# Substitutions in a nanobody designed against Cas2

The target was the CRISPR-associated protein Cas2 from Bacillales.

Target sequence: MNRVAVITVGKTHSGKTTFAKALERQLANAIVVDQDNHAEILKTYYPVLVPKEGANAIKYALTQTIVDHAVDQTDCHVISCNANRNRQGRLKLLDFYRSKGFTTILVNFDMADELLETRIDQSGRDTSILRTVSSFHDVLKRQQAESIDNPGVTPTPDEADYLIHVANEQQVEAAISDIIIIASRGNGS

Starting nanobody, numbered sequentially along the chain: QVQLQESGGGLVQAGGSLRLSCTTSGFTISEYVMSWFRQAPGEEREFVGEILGRLGTTRYADSVKGRFTISRDNAKNTFYLQMNSLKTEDTAVYYCARGKYVGGGDPEEYYDPWGQGTQVTVSS

Predicted starting complex, target first:
């Protein structure tokens, strides 16, 4: 079995979560790791533990616990569904999965900013998981500023075994199809 | 019925460029993994790169990343290896192959068919 680590890259509301859920349904023996789900659990059941400011250490610890179990105690594929727009953090994440024997796949969601604004306006996503800003529009503004200040936000082909770009919904299904081909390589008998 | 044929090999100076073609028949290349390999005398066959799937997703060996590019023309049932900044260590017989995405073990088991090969010689 060729284990794949699929790492999403993209701004808020770029389709990463929809893609990740669709891939999880179609790729056998795969799990989605999405830090927003962990934030929701913490806010819902352990709100006193959530820091008001600074690094959300408990969310990261919870995320790492789930990842370590999936990597070390199962043979699952892993779908890391986050923005992953910081280059150094992204490379460290890719190095982690490569060191564990995974084939690494970056999926870059390159959707125009005006479409993202529309999708946020139409979204019913719960803002209670936001700590430092009050809306997903504010999340997008920060991410737009990061793009201007940090040209390494966009992945390059040398970072992972595969790089897939998705700019629209029609390309989502094709990307899933390509990932299934990659994961099926080395699947014997 | 299923056939692959490489072309475009030859002699080139170091630092130069060369484009290999793999013309196929009897199948639709976008439905398979299409790969390039190379083999220098006395050495094992080495993976160079591949193109796969509906998006034409590519992967390259570390030794050629940034210098080689794989592309395809589905209408012509042909895929290509563009080789830039060639080095003397790129000298080899280059093969195209159609890849299965199923199986473990020996790489030759995963590829059927293979082309006949085309010689690339990079002189200093």
């Amino acid at each position: 079995m060729n284990r794949v680590a699929v790492i999403t890259v993209g701004k808020t509301h770029s389709g990463k979560t929809t893609f990740a859920k669709a891939l999880e349904r179609q790729l056998a023996n795969a799990i989605v790791v999405d830090q927003d789900n962990h934030a929701e659990i913490l806010k819902t059941y352990y709100p006193v533990l959530v820091p008001k400011e600074g690094a959300n250490a408990i969310k990261y610890a919870l995320t790492q616990t789930i990842v370590d179990h999936a990597v070390d105690q199962t043979d699952c594929h892993v779908i890391s569904c986050n923005a992953n727009r910081n280059r150094q953090g992204r490379l460290k994440l890719l190095d982690f999965y490569r060191s564990k024997g995974f084939t690494t796949i970056l999926v870059n969601f390159d959707m125009a900013d005006e479409l993202l604004e529309t999708r946020i306006d139409q979204s019913g996503r719960d803002t209670s998981i936001l700590r430092t800003v009050s809306s997903f529009h504010d999340v997008l503004k920060r991410q737009q500023a990061e793009s201007i200040d940090n040209p390494g936000v966009t992945p390059t082909p040398d970072e992972a075994d595969y790089l897939i770009h998705v700019a629209n919904e029609q390309q989502v299904e094709a990307a899933i199809s390509d990932i299934i081909i990659i994961a099926s390589r080395g699947n014997g008998s | 019925q299923v056939q692959l044929q490489e072309s475009g090999g030859g002699l080139v100076q170091a630092g130069g460029s060369l484009r290999l073609s793999c013309t196929t028949s009897g199948f639709t290349i976008s439905e398979y993994v299409m790969s390039w390999f190379r083999q220098a005398p006395g050495e094992e066959r080495e993976f160079v790169g591949e193109i796969l799937g509906r998006l034409g997703t590519t992967r390259y060996a570390d030794s050629v990343k940034g210098r080689f590019t794989i592309s395809r023309d589905n209408a012509k049932n042909t895929f290509y290896l563009q080789m830039n900044s060639l080095k003397t260590e790129d000298t080899a017989v280059y093969y195209c192959a159609r890849g299965k995405y199923v199986g473990g073990g020996d790489p030759e088991e995963y590829y059927d068919p293979w082309g006949q090969g085309t010689q690339v010689t990079v002189s200093s």

All structures and binding outcomes below were computed, and none was measured by experiment.

1. Gly99Leu, in CDR3, reduced predicted binding. Glycine had made no steady contact with the target, and the leucine variant could not be placed on Cas2 with confidence, so the contacts offered no explanation. The starting design remained the parent sequence, the best so far and the basis for the next substitution.

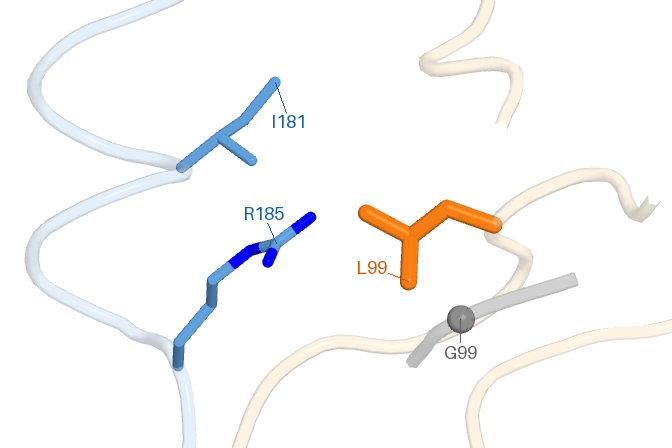
Gly99Leu with target Ile181 and Arg185, showing the old side chain in gray, the new one in orange and target residues in blue. Here and below, any dashes link polar atoms that lie close in one sampled model; some don't hold up in repeat predictions, and the text doesn't count them.

2. Leu55Lys, in CDR2, was expected to give a weaker binder. Leucine had rested against Gln171, Ala174 and Ala175 on a target helix, while its backbone hydrogen-bonded to target Asp178. The lysine variant had no reliable binding mode, perhaps because a patch built largely of alanines offered little to compensate a charge. Leu55 was retained.

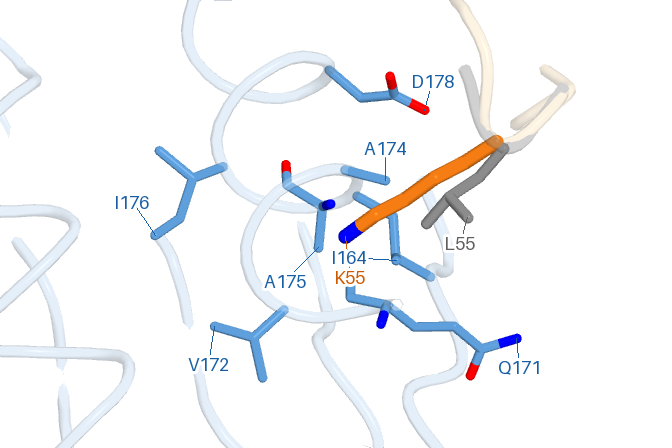
Leu55Lys, laid onto the parent's pose, with target Gln171, Ala174, Ala175 and Asp178.

3. Thr57Pro, also in CDR2, improved predicted binding. Threonine had touched the target strand residues Tyr162 and Ile164 and hydrogen-bonded to target Asp178. Proline gave up that bond and packed against all three. Its nonpolar ring may have fitted better between strand and helix, and may also have stiffened the loop. This variant became the parent sequence.

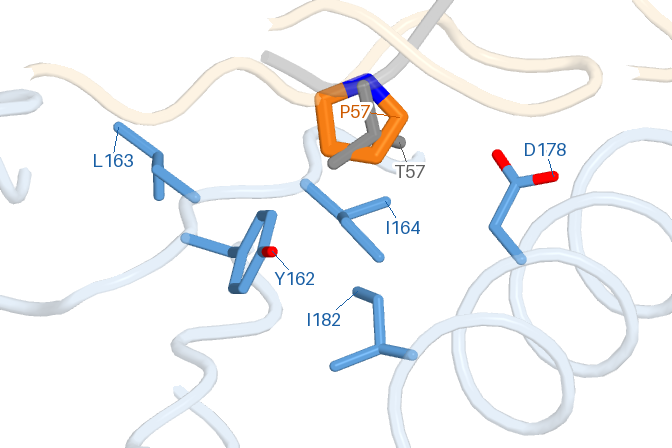
Thr57Pro with target Tyr162, Ile164 and Asp178.

4. Pro107His, in CDR3, was predicted to stabilize the complex. Neither residue touched the target consistently, but nanobody Gly104 gained a backbone-to-backbone hydrogen bond with target Gly186. The benefit was therefore probably indirect: removing proline's constraint on the backbone may have let the loop settle differently. His107 was carried forward with Pro57.

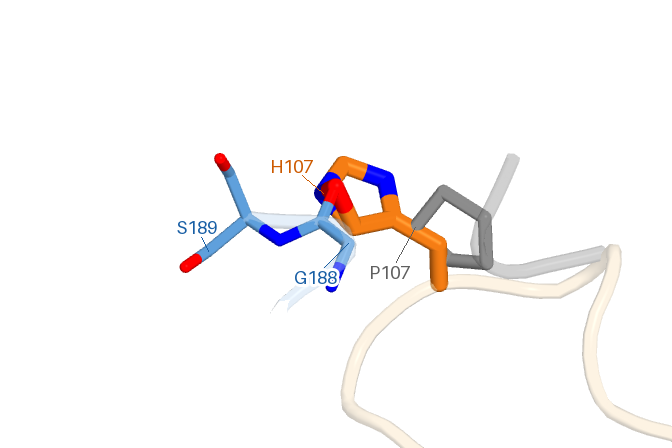
Pro107His with target Gly188 and Ser189.

5. With Leu55Gln, computed binding went down sharply. Leucine had covered target Gln171, Ala174 and Ala175, whereas the glutamine variant found no well-defined position on Cas2. Because glutamine is uncharged, this result and the lysine result together suggested that the site needed a hydrophobic side chain, and that avoiding charge was not enough. The substitution was discarded.

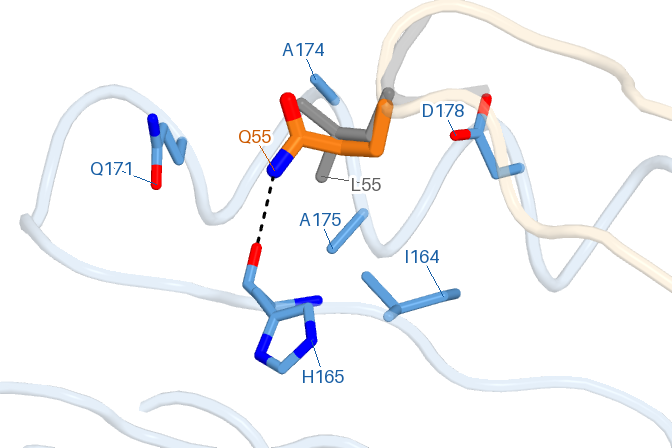
Leu55Gln with target Gln171, Ala174, Ala175 and Asp178.

6. Val33Pro, in CDR1, was expected to reduce affinity. Valine had only grazed target Ile181 and Arg185. Proline made no lasting contact, and nanobody Leu52 also lost its packing against target Tyr162. Since valine's own contacts were so light, proline may have acted mainly by distorting the backbone that supported neighbouring CDR2. Val33 stayed.

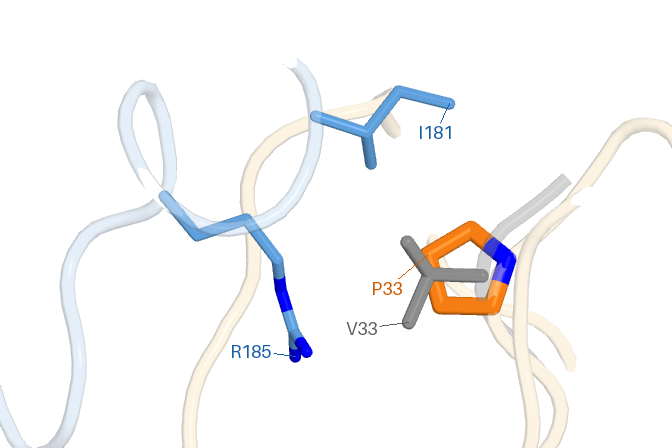
Val33Pro with target Ile181 and Arg185.

7. Tyr110Lys, in CDR3, left predicted binding essentially unchanged. Tyrosine had lain against Gly186 and Gly188 in a target loop. Lysine made no steady contact, and the backbone bond between nanobody Gly104 and target Gly186 disappeared as well. These contacts apparently contributed little, which also cast doubt on that bond as the whole explanation for step 4. The parent sequence kept Tyr110.

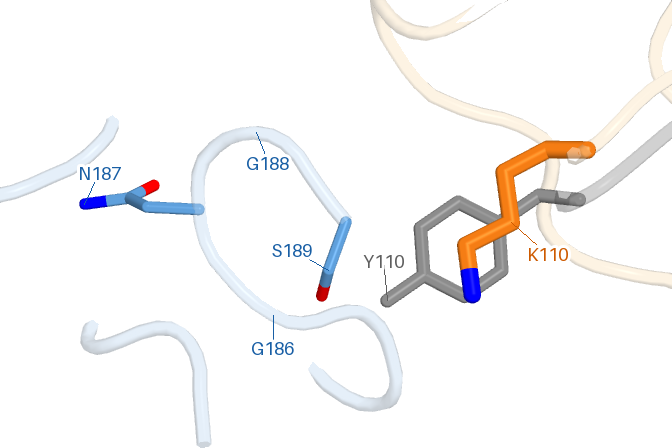
Tyr110Lys with target Gly186, Asn187, Gly188 and Ser189.

8. Gly104Ser, in CDR3, was predicted neither to stabilize nor to destabilize the complex appreciably. Glycine's backbone bond to target Gly186 gave way to a backbone hydrogen bond from serine to target Arg185. One polar contact thus replaced another on the same target loop, seemingly an even exchange. Serine was not adopted.

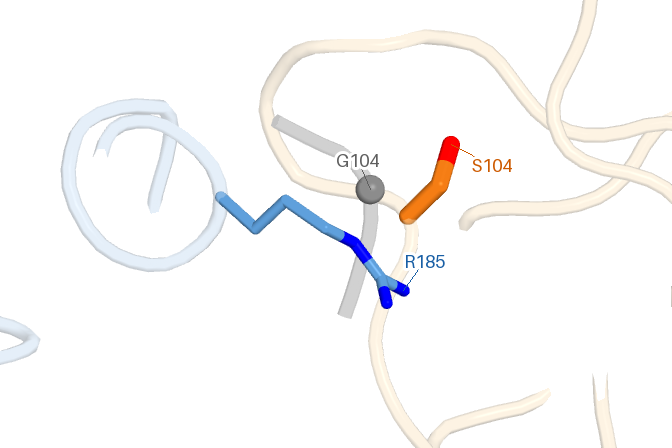
Gly104Ser with target Arg185.

9. Pro57Ala reduced predicted binding. Proline had reached target Tyr162, Ile164 and Asp178, but alanine's methyl group reached only Ile164. Nanobody Gly104 also lost its bond to target Gly186. Proline had now outperformed both threonine and alanine, consistent with a need for a compact, rigid side chain large enough to span strand and helix. Pro57 was retained.

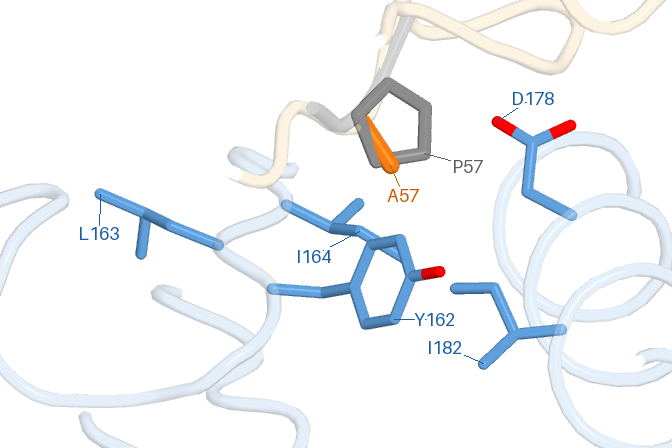
Pro57Ala with target Tyr162, Ile164 and Asp178.

10. Glu50Gln, in CDR2, was expected to give a much weaker binder. Glutamate had formed a salt bridge with target Arg185, and had both packed against and hydrogen-bonded to target Tyr162. Glutamine kept only the hydrogen bond. Elsewhere, nanobody Arg59 no longer lay near Arg185, and nanobody Gly104 lost its bond to target Gly186. Glutamine is nearly the same shape as glutamate, so the missing negative charge was the likeliest cause. Glu50 stayed.

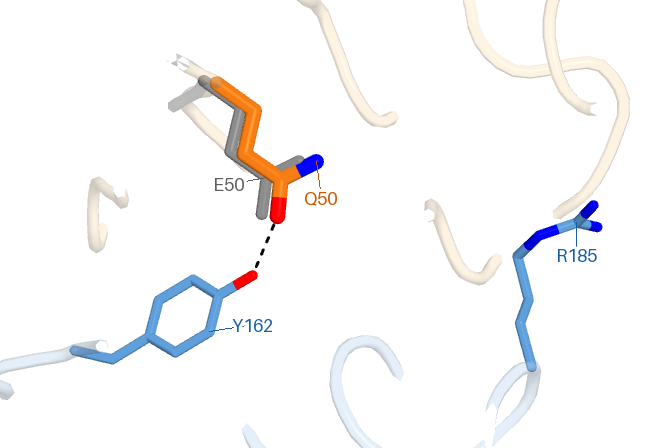
Glu50Gln with target Tyr162 and Arg185.

11. After Leu52Ile, in CDR2, computed binding stayed about level. Both isomers packed against target Tyr162, Ile181 and Ile182, suggesting that this hydrophobic patch accepted either branching pattern. Nanobody Val102 gained a contact with target Ser184, while nanobody Arg59 lost its contact with target Asp161 and its hydrogen bond to Tyr162. The parent sequence kept leucine.

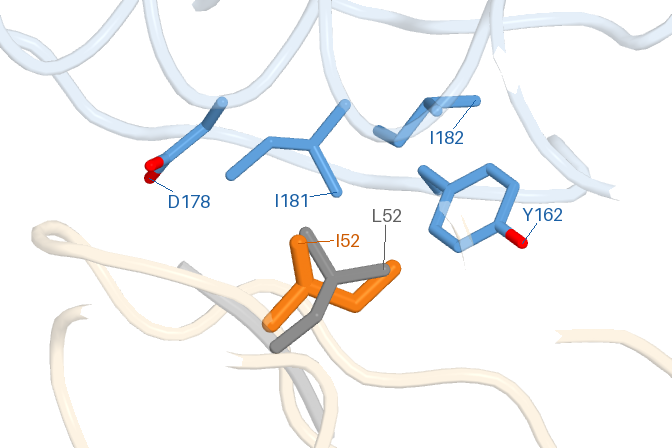
Leu52Ile with target Tyr162, Asp178, Ile181 and Ile182.

12. Leu52Asn was predicted to destabilize the complex greatly. Where leucine had nestled against target Tyr162, Ile181 and Ile182, the asparagine variant yielded no trustworthy arrangement of the two proteins. Asparagine resembles leucine in outline, but its amide is costly to bury without hydrogen-bonding partners. Alongside the tolerated isoleucine, this implied that hydrophobicity mattered more here than exact shape. Leu52 was retained.

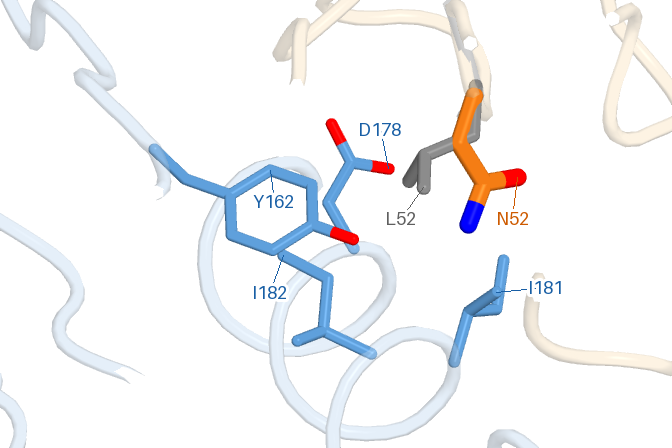
Leu52Asn, laid onto the parent's pose, with target Tyr162, Ile181 and Ile182.

13. Gly99Leu, now made in a parent sequence carrying Pro57 and His107, was expected to enhance affinity. Glycine had no steady contact, whereas leucine packed against target Arg185. Further along CDR3, Val102 gained contact with target Ser184, and the backbones of Gly103 and Gly104 gained hydrogen bonds to target Gly186 and Arg185, respectively. The same substitution had been unfavourable in step 1, so its effect depended on the background. The intervening substitutions may have positioned the nanobody or its loop so that leucine could fit, although their separate roles were not tested. Leu99 joined the parent sequence.

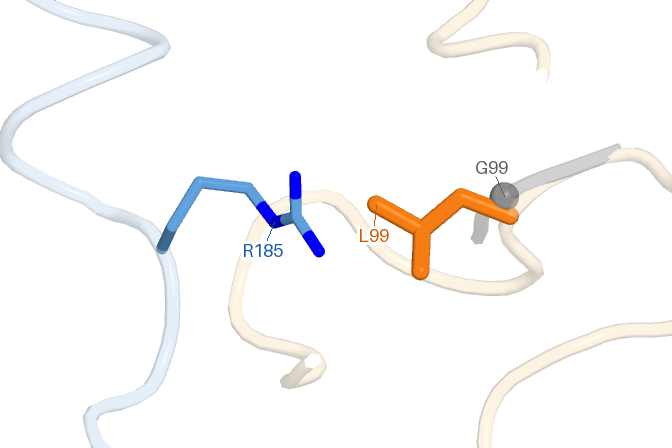
Gly99Leu with target Arg185.

14. Arg59Tyr, in CDR2, greatly reduced predicted binding. Arginine had packed against and hydrogen-bonded to target Tyr162, despite lying near the like charge of target Arg185. The tyrosine variant could not be positioned reliably, leaving the cause uncertain. The hydrogen bond had been lost without net penalty in step 11, so a poor fit of the rigid ring was perhaps more to blame. Arg59 stayed.

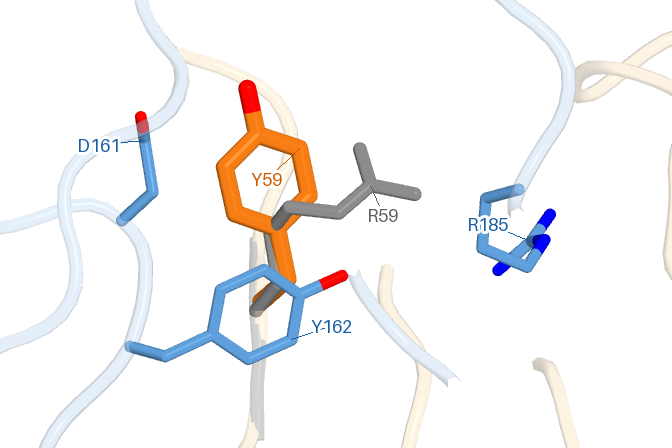
Arg59Tyr, laid onto the parent's pose, with target Asp161, Tyr162 and Arg185.

15. Arg54Glu, in CDR2, had little effect on expected affinity. Both residues touched target Ala174 and hydrogen-bonded through the backbone to target Asp178. Neither formed a salt bridge, which probably explained why the charge could be reversed so freely. The substitution was not carried forward.

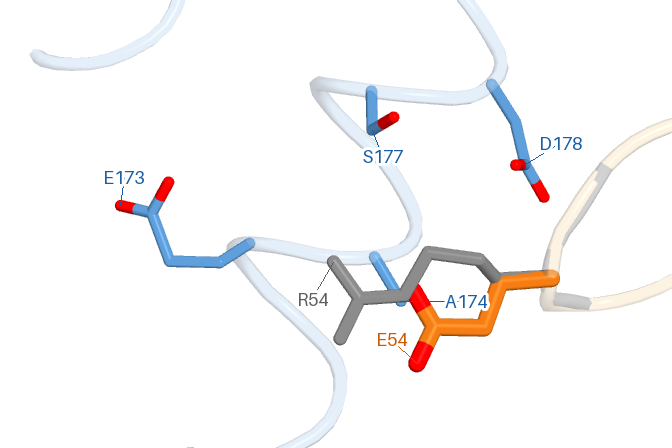
Arg54Glu with target Glu173, Ala174, Ser177 and Asp178.

The best design combined Thr57Pro, Gly99Leu and Pro107His. Its interface was modelled with confidence, and it was expected to be a much stronger binder than the starting nanobody.

Final sequence: QVQLQESGGGLVQAGGSLRLSCTTSGFTISEYVMSWFRQAPGEEREFVGEILGRLGPTRYADSVKGRFTISRDNAKNTFYLQMNSLKTEDTAVYYCARLKYVGGGDHEEYYDPWGQGTQVTVSS

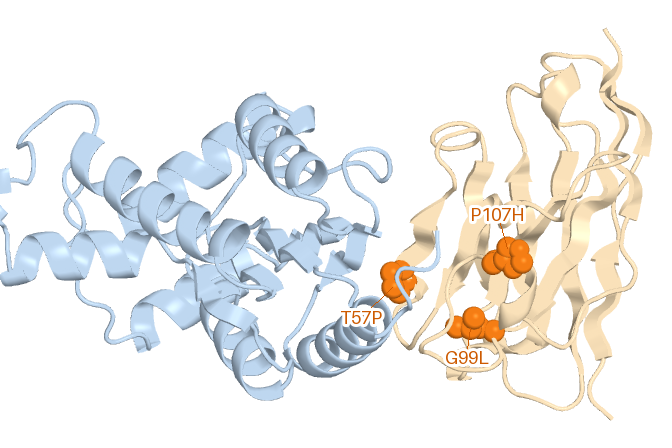
The final complex, with Cas2 in pale blue, the nanobody in pale orange and the side chains that differ from the start as orange spheres.

The predictions favoured a binder that laid nonpolar CDR2 side chains across the target's helix and neighbouring strand. This meant leucine or isoleucine at position 52 against target Tyr162, Ile181 and Ile182, leucine at 55 over target Ala174 and Ala175, and proline at 57 against target Tyr162, Ile164 and Asp178. The backbone at positions 54 and 55 supplied hydrogen bonds to Asp178, and arginine was strongly preferred to tyrosine at 59.

Target Arg185 was the other focus of the interface. In the final model it formed salt bridges with nanobody Glu50 and Asp106, packed against Leu99 and hydrogen-bonded to the backbone of Gly104 and Gly105. The predictions strongly favoured the negative charge at position 50 and preferred histidine to proline at 107, but favoured leucine at 99 only in the design already carrying Pro57 and His107.

The changes to avoid, by these predictions, were polar side chains at nanobody positions 52 and 55, loss of the charge at 50, shrinking 57 to alanine, tyrosine at 59 and proline at 33. Positions 54, 104 and 110 each tolerated the one alternative tried and appeared to offer more freedom.